# Fitting an antibody to a four-helix bundle copper-binding protein

The surface this antibody covers is a stretch of helix and two neighbouring loops on a four-helix bundle copper-binding protein. The helical part mixes hydrophobic side chains with lysine and arginine, while the loops offer acidic groups, histidines and exposed backbone.

The target sequence: MRNEKLIHALGNCINHCNYCADACLDEENVKMMVKCIRTDRVCAEVCAALNQVLSTNYKDVQGLIDYCIKVCNACADECGKHDHKHCKDCAKACRECAEACKQYAA

The starting antibody Fv: VH: QVQLVQSGAEVKKPGASVKVSCKASGYTFTDHILEWVRQAPRQGLEWMGEILPLVGLVRLNQKFKDRVTMTRDTSTSTVYMELSSLRSEDTAVYYCARDPVQDGREYWGQGTLVTVSS VL: DIVMTQTPLSLSVTPGQPASISCRSSQSLVYENGKQLLYWYLHKPGQPPQLLIYEASNRASGVPDRFSGSGSGTDFTLKISRVEAEDVGVYYCMQQRSLPLTFGGGTKVEIK

Folding the sequences together gives this model.
Amino acid sequence: MRNEKLIHALGNCINHCNYCADACLDEENVKMMVKCIRTDRVCAEVCAALNQVLSTNYKDVQGLIDYCIKVCNACADECGKHDHKHCKDCAKACRECAEACKQYAA
Amino acid sequence: QVQLVQSGAEVKKPGASVKVSCKASGYTFTDHILEWVRQAPRQGLEWMGEILPLVGLVRLNQKFKDRVTMTRDTSTSTVYMELSSLRSEDTAVYYCARDPVQDGREYWGQGTLVTVSS
Amino acid sequence: DIVMTQTPLSLSVTPGQPASISCRSSQSLVYENGKQLLYWYLHKPGQPPQLLIYEASNRASGVPDRFSGSGSGTDFTLKISRVEAEDVGVYYCMQQRSLPLTFGGGTKVEIK
Repeated sequence: MRNEKLIHALGNCINHCNYCADACLDEENVKMMVKCIRTDRVCAEVCAALNQVLSTNYKDVQGLIDYCIKVCNACADECGKHDHKHCKDCAKACRECAEACKQYAA
Repeated sequence: QVQLVQSGAEVKKPGASVKVSCKASGYTFTDHILEWVRQAPRQGLEWMGEILPLVGLVRLNQKFKDRVTMTRDTSTSTVYMELSSLRSEDTAVYYCARDPVQDGREYWGQGTLVTVSS
Repeated sequence: DIVMTQTPLSLSVTPGQPASISCRSSQSLVYENGKQLLYWYLHKPGQPPQLLIYEASNRASGVPDRFSGSGSGTDFTLKISRVEAEDVGVYYCMQQRSLPLTFGGGTKVEIK
């Protein structure tokens, strides 16, 4: 599979972001989590879009990769503000995904 | 400018239901929790529950869980609180309020007087 | 439920003088990263409640600097350095640490 390493990193990030957004809804203080929920959902969608494009032979992907790096780091920053395990795990997955994106070579 | 505009005063008999609306404007409706708080005559404030419009998540004071339904309509930026099986002690002013978490500002609706009398 | 106890129940103040209102919670209001989930409101006759202080010590937007909040854990104080006529009303503390959200019983502030 072309771009297999990055596709797997994106998949892991998607799963952690979706899980974190859902777990935030179970927190007693959900109003404190609303920004985290939104950034998780945005990050998951951007990672999914990049993941699908990288599965094709389309070559003009650097703009989407750069935006994905930006979104993953913003999501990691927001999730990293919270002490909950699902937030810490998501922040880690987003940082690792951003690093994998930086290592992309056409 | 943020506004929360509530529906008008209601007079109801015991056993009836009331549905109060709260129309939000001036901000991204789905970014904030909306709270419902009431005050009975000569009493303090009482929290009834809240709704997160982003996903429709509702959290209720267990005191009301079987009698209160909260819903939202994202197309009109409106939340609704319905209180059923009304009793005389439900006579109160009912407020909706937007949480201050993201910008340190909280906004309240003007209040809706619900009177329950025989 | 977290019980919120306010003292005093009422306060009669000469204009320009300080006022102090105490709020005690039955459980700690400390949340993640040290936030204190305690809120102060003013309810004036004929108006909805108005947020004064959020997270124990932060003034809400547009609230004069004569209002200040302090305290931690279970013991909190609202201070008005110089009471003005417009400050008349009932003051409530409220906790957001645990559901249900609960209010103190209120402190009525009057001008004497």

All structures and binding effects here are model predictions, and experiments might show something different. Numbering runs sequentially along each chain, without an antibody numbering scheme. Binder residues carry the prefix VH or VL, and residues without one belong to the target.

At the start, VH Glu35 and VH Glu50 form salt bridges with the target's Lys31, and VH Asp31 pairs with Arg38. CDR-H2 covers a hydrophobic patch made of Leu25, Val30, Val34 and Ile37. CDR-L3 meets Glu28 and Asn29, while CDR-L1 reaches Met32 and the loop from Lys81 to His84.

## VH L57I and VH Q102I

Would this double mutant be preferred over the starting design for engaging the target? No, the starting design is predicted to bind better and remains the running best.

VH Leu57 rests against Val30, whereas isoleucine contacts Leu25 instead. VH Gln102 has no steady partner, and its replacement reaches Lys35. Leaving Val30 may cost more than the new contacts return, but the two swaps cannot be judged separately.

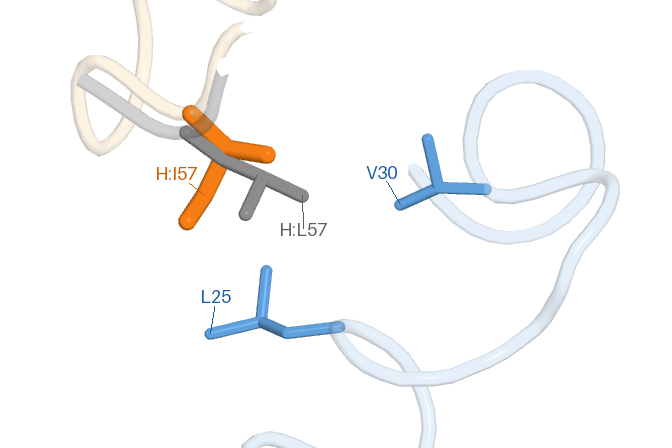
VH L57I is shown with the old side chain in gray, the new one in orange, and target residues Leu25 and Val30 in blue. In every panel, a dashed line is a polar contact in that particular model; the text follows the consensus of the predictions, so the two can differ.

## VL Y39F

Does VL Y39F improve binding to the target? No, it is predicted to be roughly neutral, and the tyrosine stays.

VL Tyr39 only grazes Met32, and phenylalanine makes no lasting contact. The hydroxyl that distinguishes them appears to contribute little.

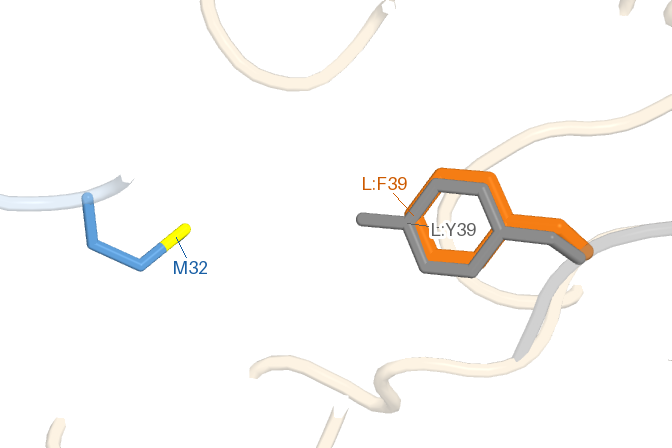
VL Y39F is shown with target Met32.

## VH I33L

Does VH I33L weaken the interaction with the target? No, the modelled interaction is essentially unaffected, and the running best stands.

VH Ile33 lies against Lys31. Leucine, equally large and similarly hydrophobic, keeps that contact and adds Val30 without evident benefit.

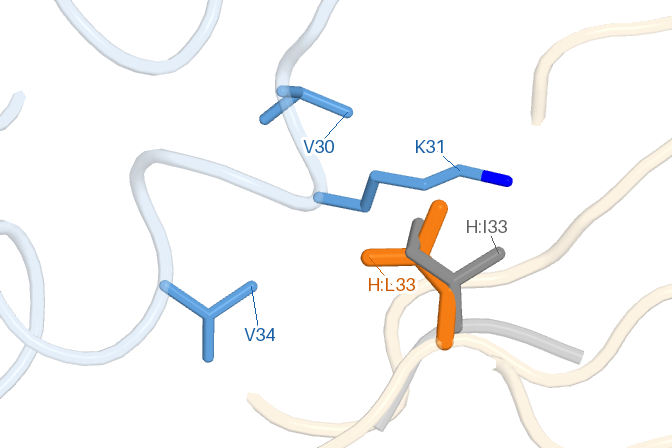
VH I33L is shown with target Val30, Lys31 and Val34.

## VH P100L and VL L101Y

Is binding gained or reduced with VH P100L and VL L101Y? It is gained in the prediction, and both swaps enter the running best.

VL Leu101 hardly reaches Lys31, while the longer, polar tyrosine hydrogen-bonds to the backbone of Glu28. CDR-L1 picks up contacts with Glu27, Met32 and Asp83, although CDR-L3 gives up some contact with Asn29 and Lys31. Neither residue at VH 100 steadily touches the target. The tyrosine offers the more visible explanation, but replacing proline could also help by letting CDR-H3 settle differently.

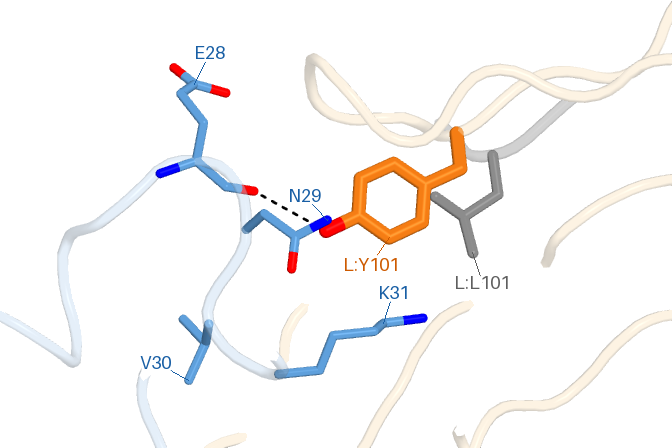
VL L101Y is shown with target Glu28, Asn29, Val30 and Lys31.

## VH T30I and VH D99E

Do VH T30I and VH D99E make this antibody a better binder? No, they are predicted to make it a far worse one, and both are dropped.

VH Thr30 hydrogen-bonds to Arg38, but isoleucine has no hydroxyl and can only lean against it. VH 99 touches Lys31 as either acid. Elsewhere, VL Arg97 gains a salt bridge to Glu28, while VH Val101 leaves Lys31 and CDR-L1 loses contacts. The missing hydrogen bond or crowding by the longer acid could be responsible.

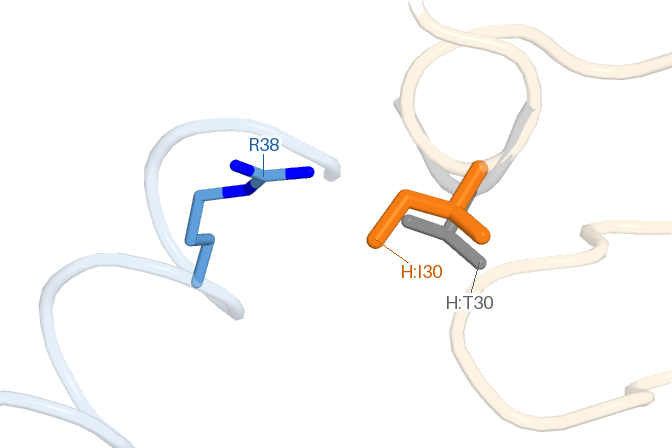
VH T30I is shown with target Arg38.

## VH I33A and VL K35R

Do VH I33A and VL K35R confer improved recognition of the target? Yes, predicted recognition improves, and this mutant becomes the running best.

Alanine at VH 33 still touches Lys31, while arginine at VL 35 has less contact with Met32 than lysine does. VH Leu52 now reaches Val30 and Lys31, and VL Arg97 recovers a backbone hydrogen bond to Asn29, though a few other contacts lapse. The small alanine may let its neighbours move closer, but neither swap is tested alone.

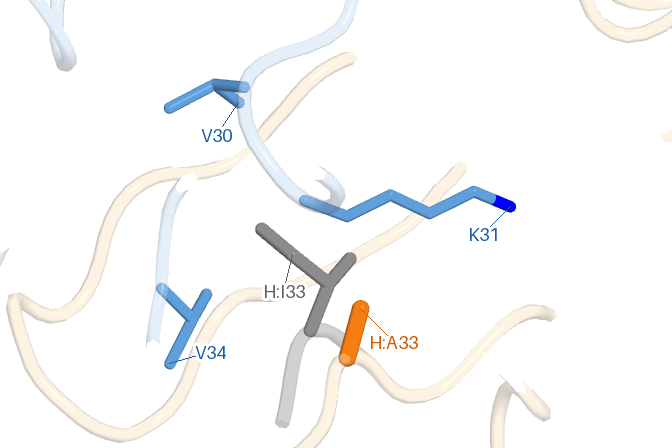
VH I33A is shown with target Val30, Lys31 and Val34.

## VH L54P

Would the VH L54P mutant be preferred over the running best? No, the running best is expected to bind far better and is retained.

VH Leu54 nestles against Ile37 and Arg38. Proline merely brushes Arg38, and VH Gln102 also loses touch with Lys35. Proline probably lacks the reach to cover this part of the helix, and its ring may distort CDR-H2.

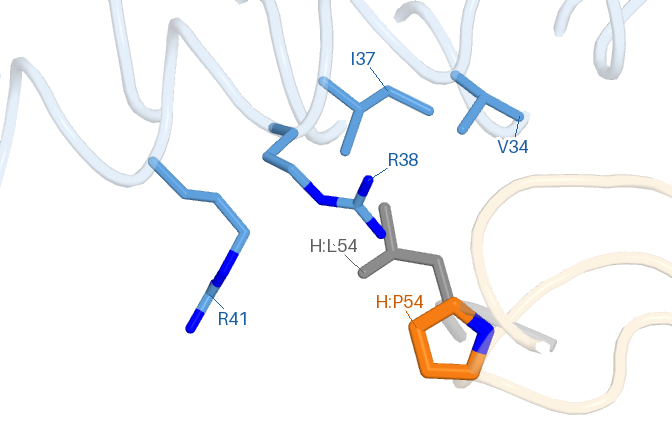
VH L54P is shown with target Val34, Ile37, Arg38 and Arg41.

## VL R97K

Does VL R97K improve binding to the target? No, computed binding is about the same, so arginine stays.

VL Arg97 forms a salt bridge with Glu28 and hydrogen-bonds to Asn29 through both side chain and backbone. Lysine keeps only the backbone bond. This suggests that the side-chain bonds are dispensable, at least while a positive charge remains near the acidic loop.

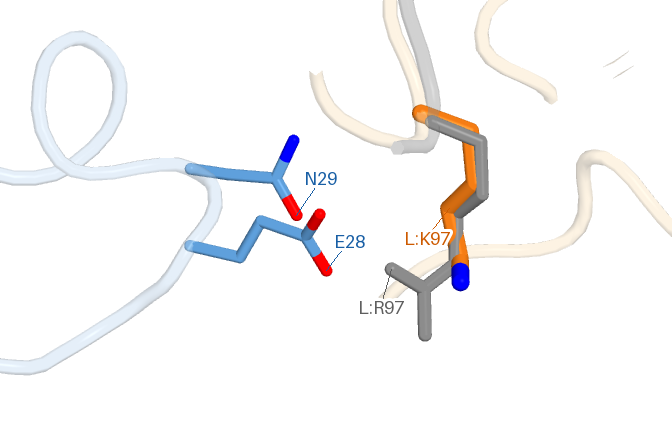
VL R97K is shown with target Glu28 and Asn29.

## VH L52I

Does VH L52I weaken the interaction with the target? No, the predicted interaction tightens, and the swap joins the running best.

VH Leu52 contacts Val30, Lys31 and Val34. Isoleucine lets go of Val34, and VH Arg59 loses its hydrogen bond to the Glu27 backbone, so the contacts do not explain the gain. Branching closer to the backbone may simply fit this space better.

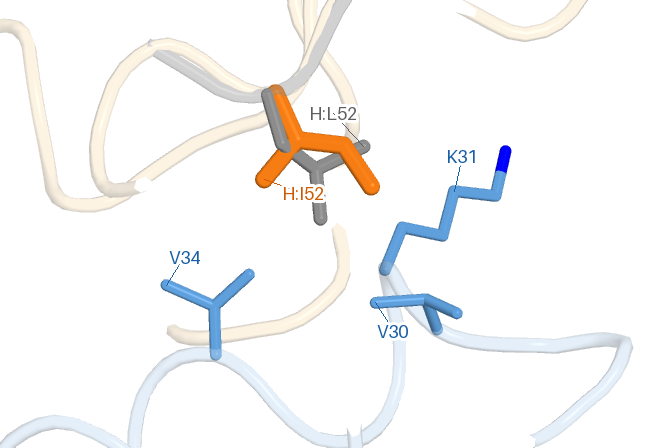
VH L52I is shown with target Val30, Lys31 and Val34.

## VH R59D

Is binding gained or reduced with VH R59D? Predicted binding is greatly reduced, and the swap is discarded.

VH Arg59 donates a hydrogen bond to the backbone of Glu28, whereas aspartate makes no steady contact. VL Ser98 gains a bond to Glu28, but VL Arg97 and VL Leu99 lose theirs to Asn29 and Glu28, respectively. A negative charge near Glu27 and Glu28 plausibly repels this loop, disturbing its contacts with both chains.

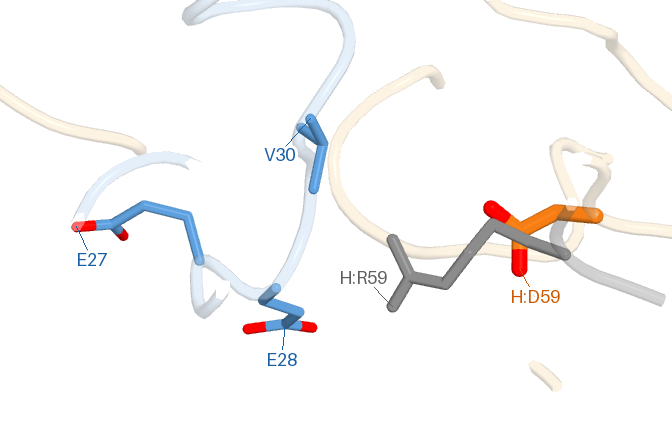
VH R59D is shown with target Glu27, Glu28 and Val30.

## VH Q102L and VL E32K

Do VH Q102L and VL E32K make a better binder? No, a worse one by prediction, and neither is kept.

VH 102 touches Lys35 before and after. VL Glu32 hydrogen-bonds to His82, His84 and the Asp83 backbone, while lysine only rests against His84. Bonds from VL Asn33 to Lys81 and from VL Arg97 to Asn29 also disappear, though VH Glu50 regains its salt bridge to Lys31. Losing the glutamate's network seems the likelier cause, but it is not isolated.

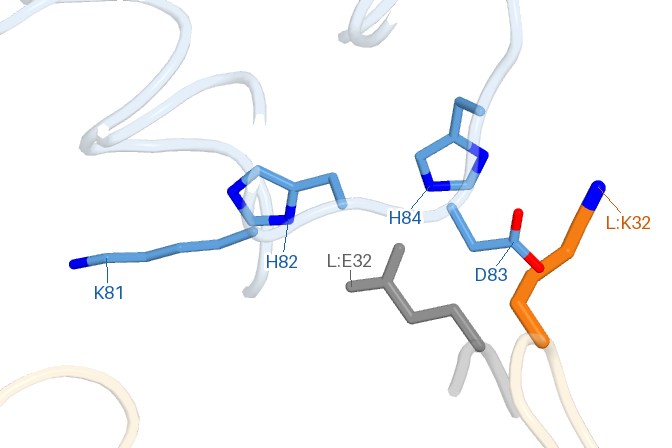
VL E32K is shown with target Lys81, His82, Asp83 and His84.

## VL R97P and VL Y101K

Do VL R97P and VL Y101K improve recognition of the target? No, modelled recognition worsens sharply, and the running best is unchanged.

Proline at VL 97 loses the arginine's bonds to Glu28 and Asn29, including the backbone bond that lysine preserves there. VL Tyr101, which now lies against Lys31, gives way to a positive charge beside that positive side chain. Either change could account for much of the damage.

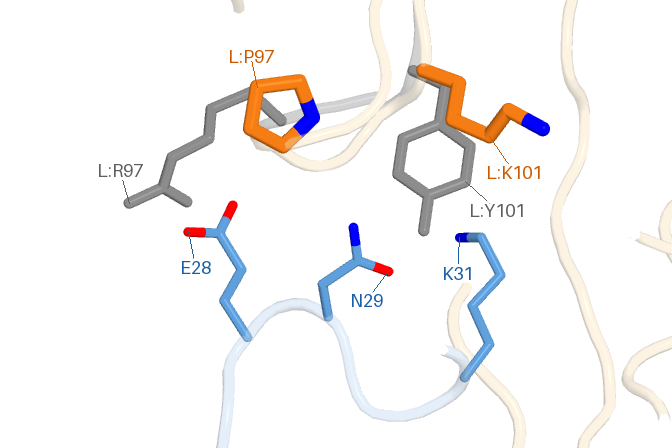
VL R97P and VL Y101K are shown with target Glu28, Asn29 and Lys31.

## VH G56S and VL N33K

Would the mutant with VH G56S and VL N33K be preferred over the running best? No, neither design is predicted to bind better, and the swaps are left out.

VH 56 has no steady target contact in either form. Lysine at VL 33 gives up the asparagine's hydrogen bond to the Lys81 backbone, lies along that loop and forms a salt bridge with Asp83. However, VL Glu32 now sits close to the like charge of Asp83, so gains and losses may cancel.

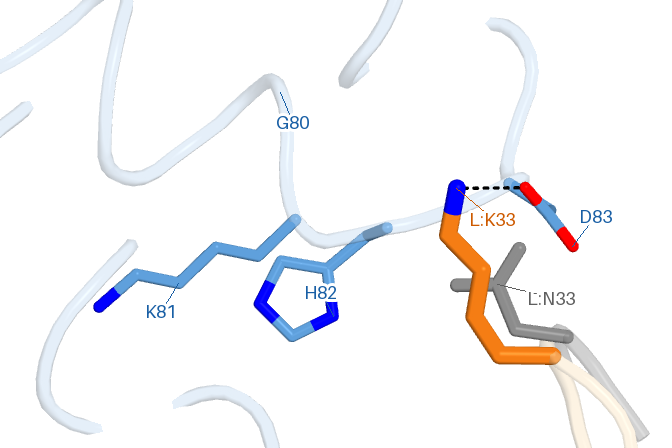
VL N33K is shown with target Gly80, Lys81, His82 and Asp83.

## VH I52Y and VL N33K

Does pairing VH I52Y with VL N33K improve binding? No, it makes predicted binding far worse, and the pair is dropped.

Tyrosine keeps the isoleucine's contacts with Val30 and Lys31, adding Val34 and a hydrogen bond to the Lys31 backbone. Yet VH Ala33 leaves Lys31, and VH Val101 leaves Met32. VL Lys33 behaves as it does in the previous, neutral mutant, so suspicion falls on the tyrosine, whose bulky ring may push its neighbours off the helix.

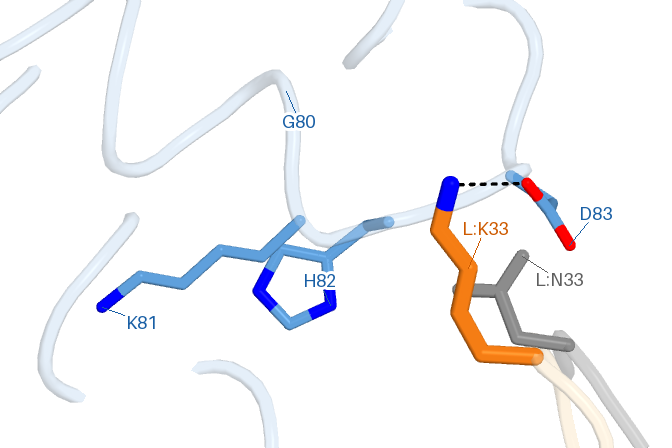
VL N33K in this pairing is shown with target Gly80 through Asp83.

## VH D99F and VL E32Y

Do VH D99F and VL E32Y weaken the interaction? Yes, the computed interaction weakens, and the running best stays.

Phenylalanine at VH 99 presses on Lys31, which the aspartate only skims, but VH Glu35 loses its salt bridge to that lysine. Tyrosine at VL 32 contacts Asp83 and His84 without the glutamate's hydrogen bonds. Both sites trade polar bonds for aromatic packing, and new hydrogen bonds elsewhere apparently do not compensate.

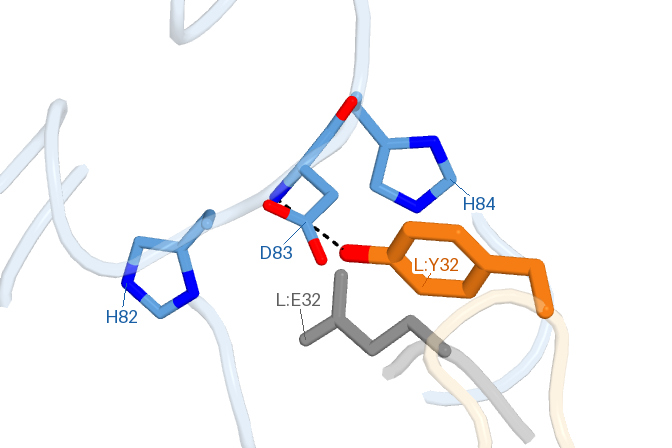
VL E32Y is shown with target His82, Asp83 and His84, with the old binder laid onto the new pose.

## The resulting design

The best design overall carries VH I33A, VH L52I, VH P100L, VL K35R and VL L101Y. It is predicted to bind far better than the start, and its interface is modelled with confidence.

Its sequence: VH: QVQLVQSGAEVKKPGASVKVSCKASGYTFTDHALEWVRQAPRQGLEWMGEIIPLVGLVRLNQKFKDRVTMTRDTSTSTVYMELSSLRSEDTAVYYCARDLVQDGREYWGQGTLVTVSS VL: DIVMTQTPLSLSVTPGQPASISCRSSQSLVYENGRQLLYWYLHKPGQPPQLLIYEASNRASGVPDRFSGSGSGTDFTLKISRVEAEDVGVYYCMQQRSLPYTFGGGTKVEIK

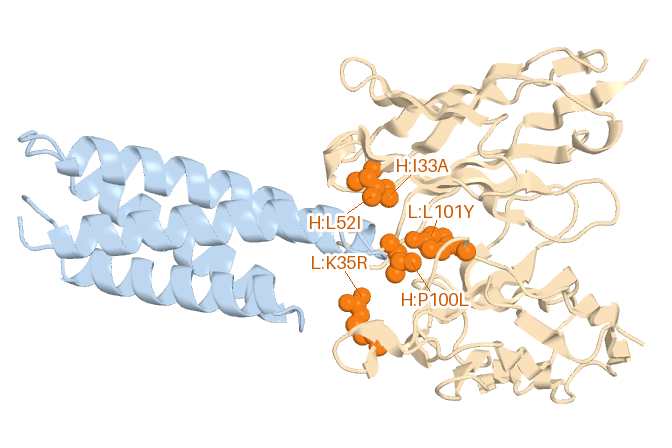
The final complex is shown with the target in pale blue, the binder in pale orange, and side chains that differ from the start as orange spheres.

## What this target wants from a binder

Around the target's Lys31, the predictions favor an acidic partner at VH Glu35 and compact hydrophobic neighbours. Isoleucine at VH 52 has the most direct support, while VH Ala33 and VL Tyr101 each arrive as half of a favorable pair. Farther along the helix, they favor leucine at VH 54 over Ile37 and Arg38, with VH Thr30 and VH Asp31 as polar partners for that arginine.

On the loops, the favored designs rely on hydrogen bonds. VH Arg59 and the CDR-L3 backbone hold Glu28 and Asn29, with arginine or lysine acceptable at VL 97, and VL Glu32 engages His82 through His84.

The predictions argue most clearly against proline at VH 54 and aspartate at VH 59. Paired swaps also caution against proline at VL 97, a positive charge beside Lys31, large rings at VH 52 or VH 99, and replacing VH Thr30 or VL Glu32. Throughout, they reward side chains that leave this network in place more consistently than those that simply touch more of the target.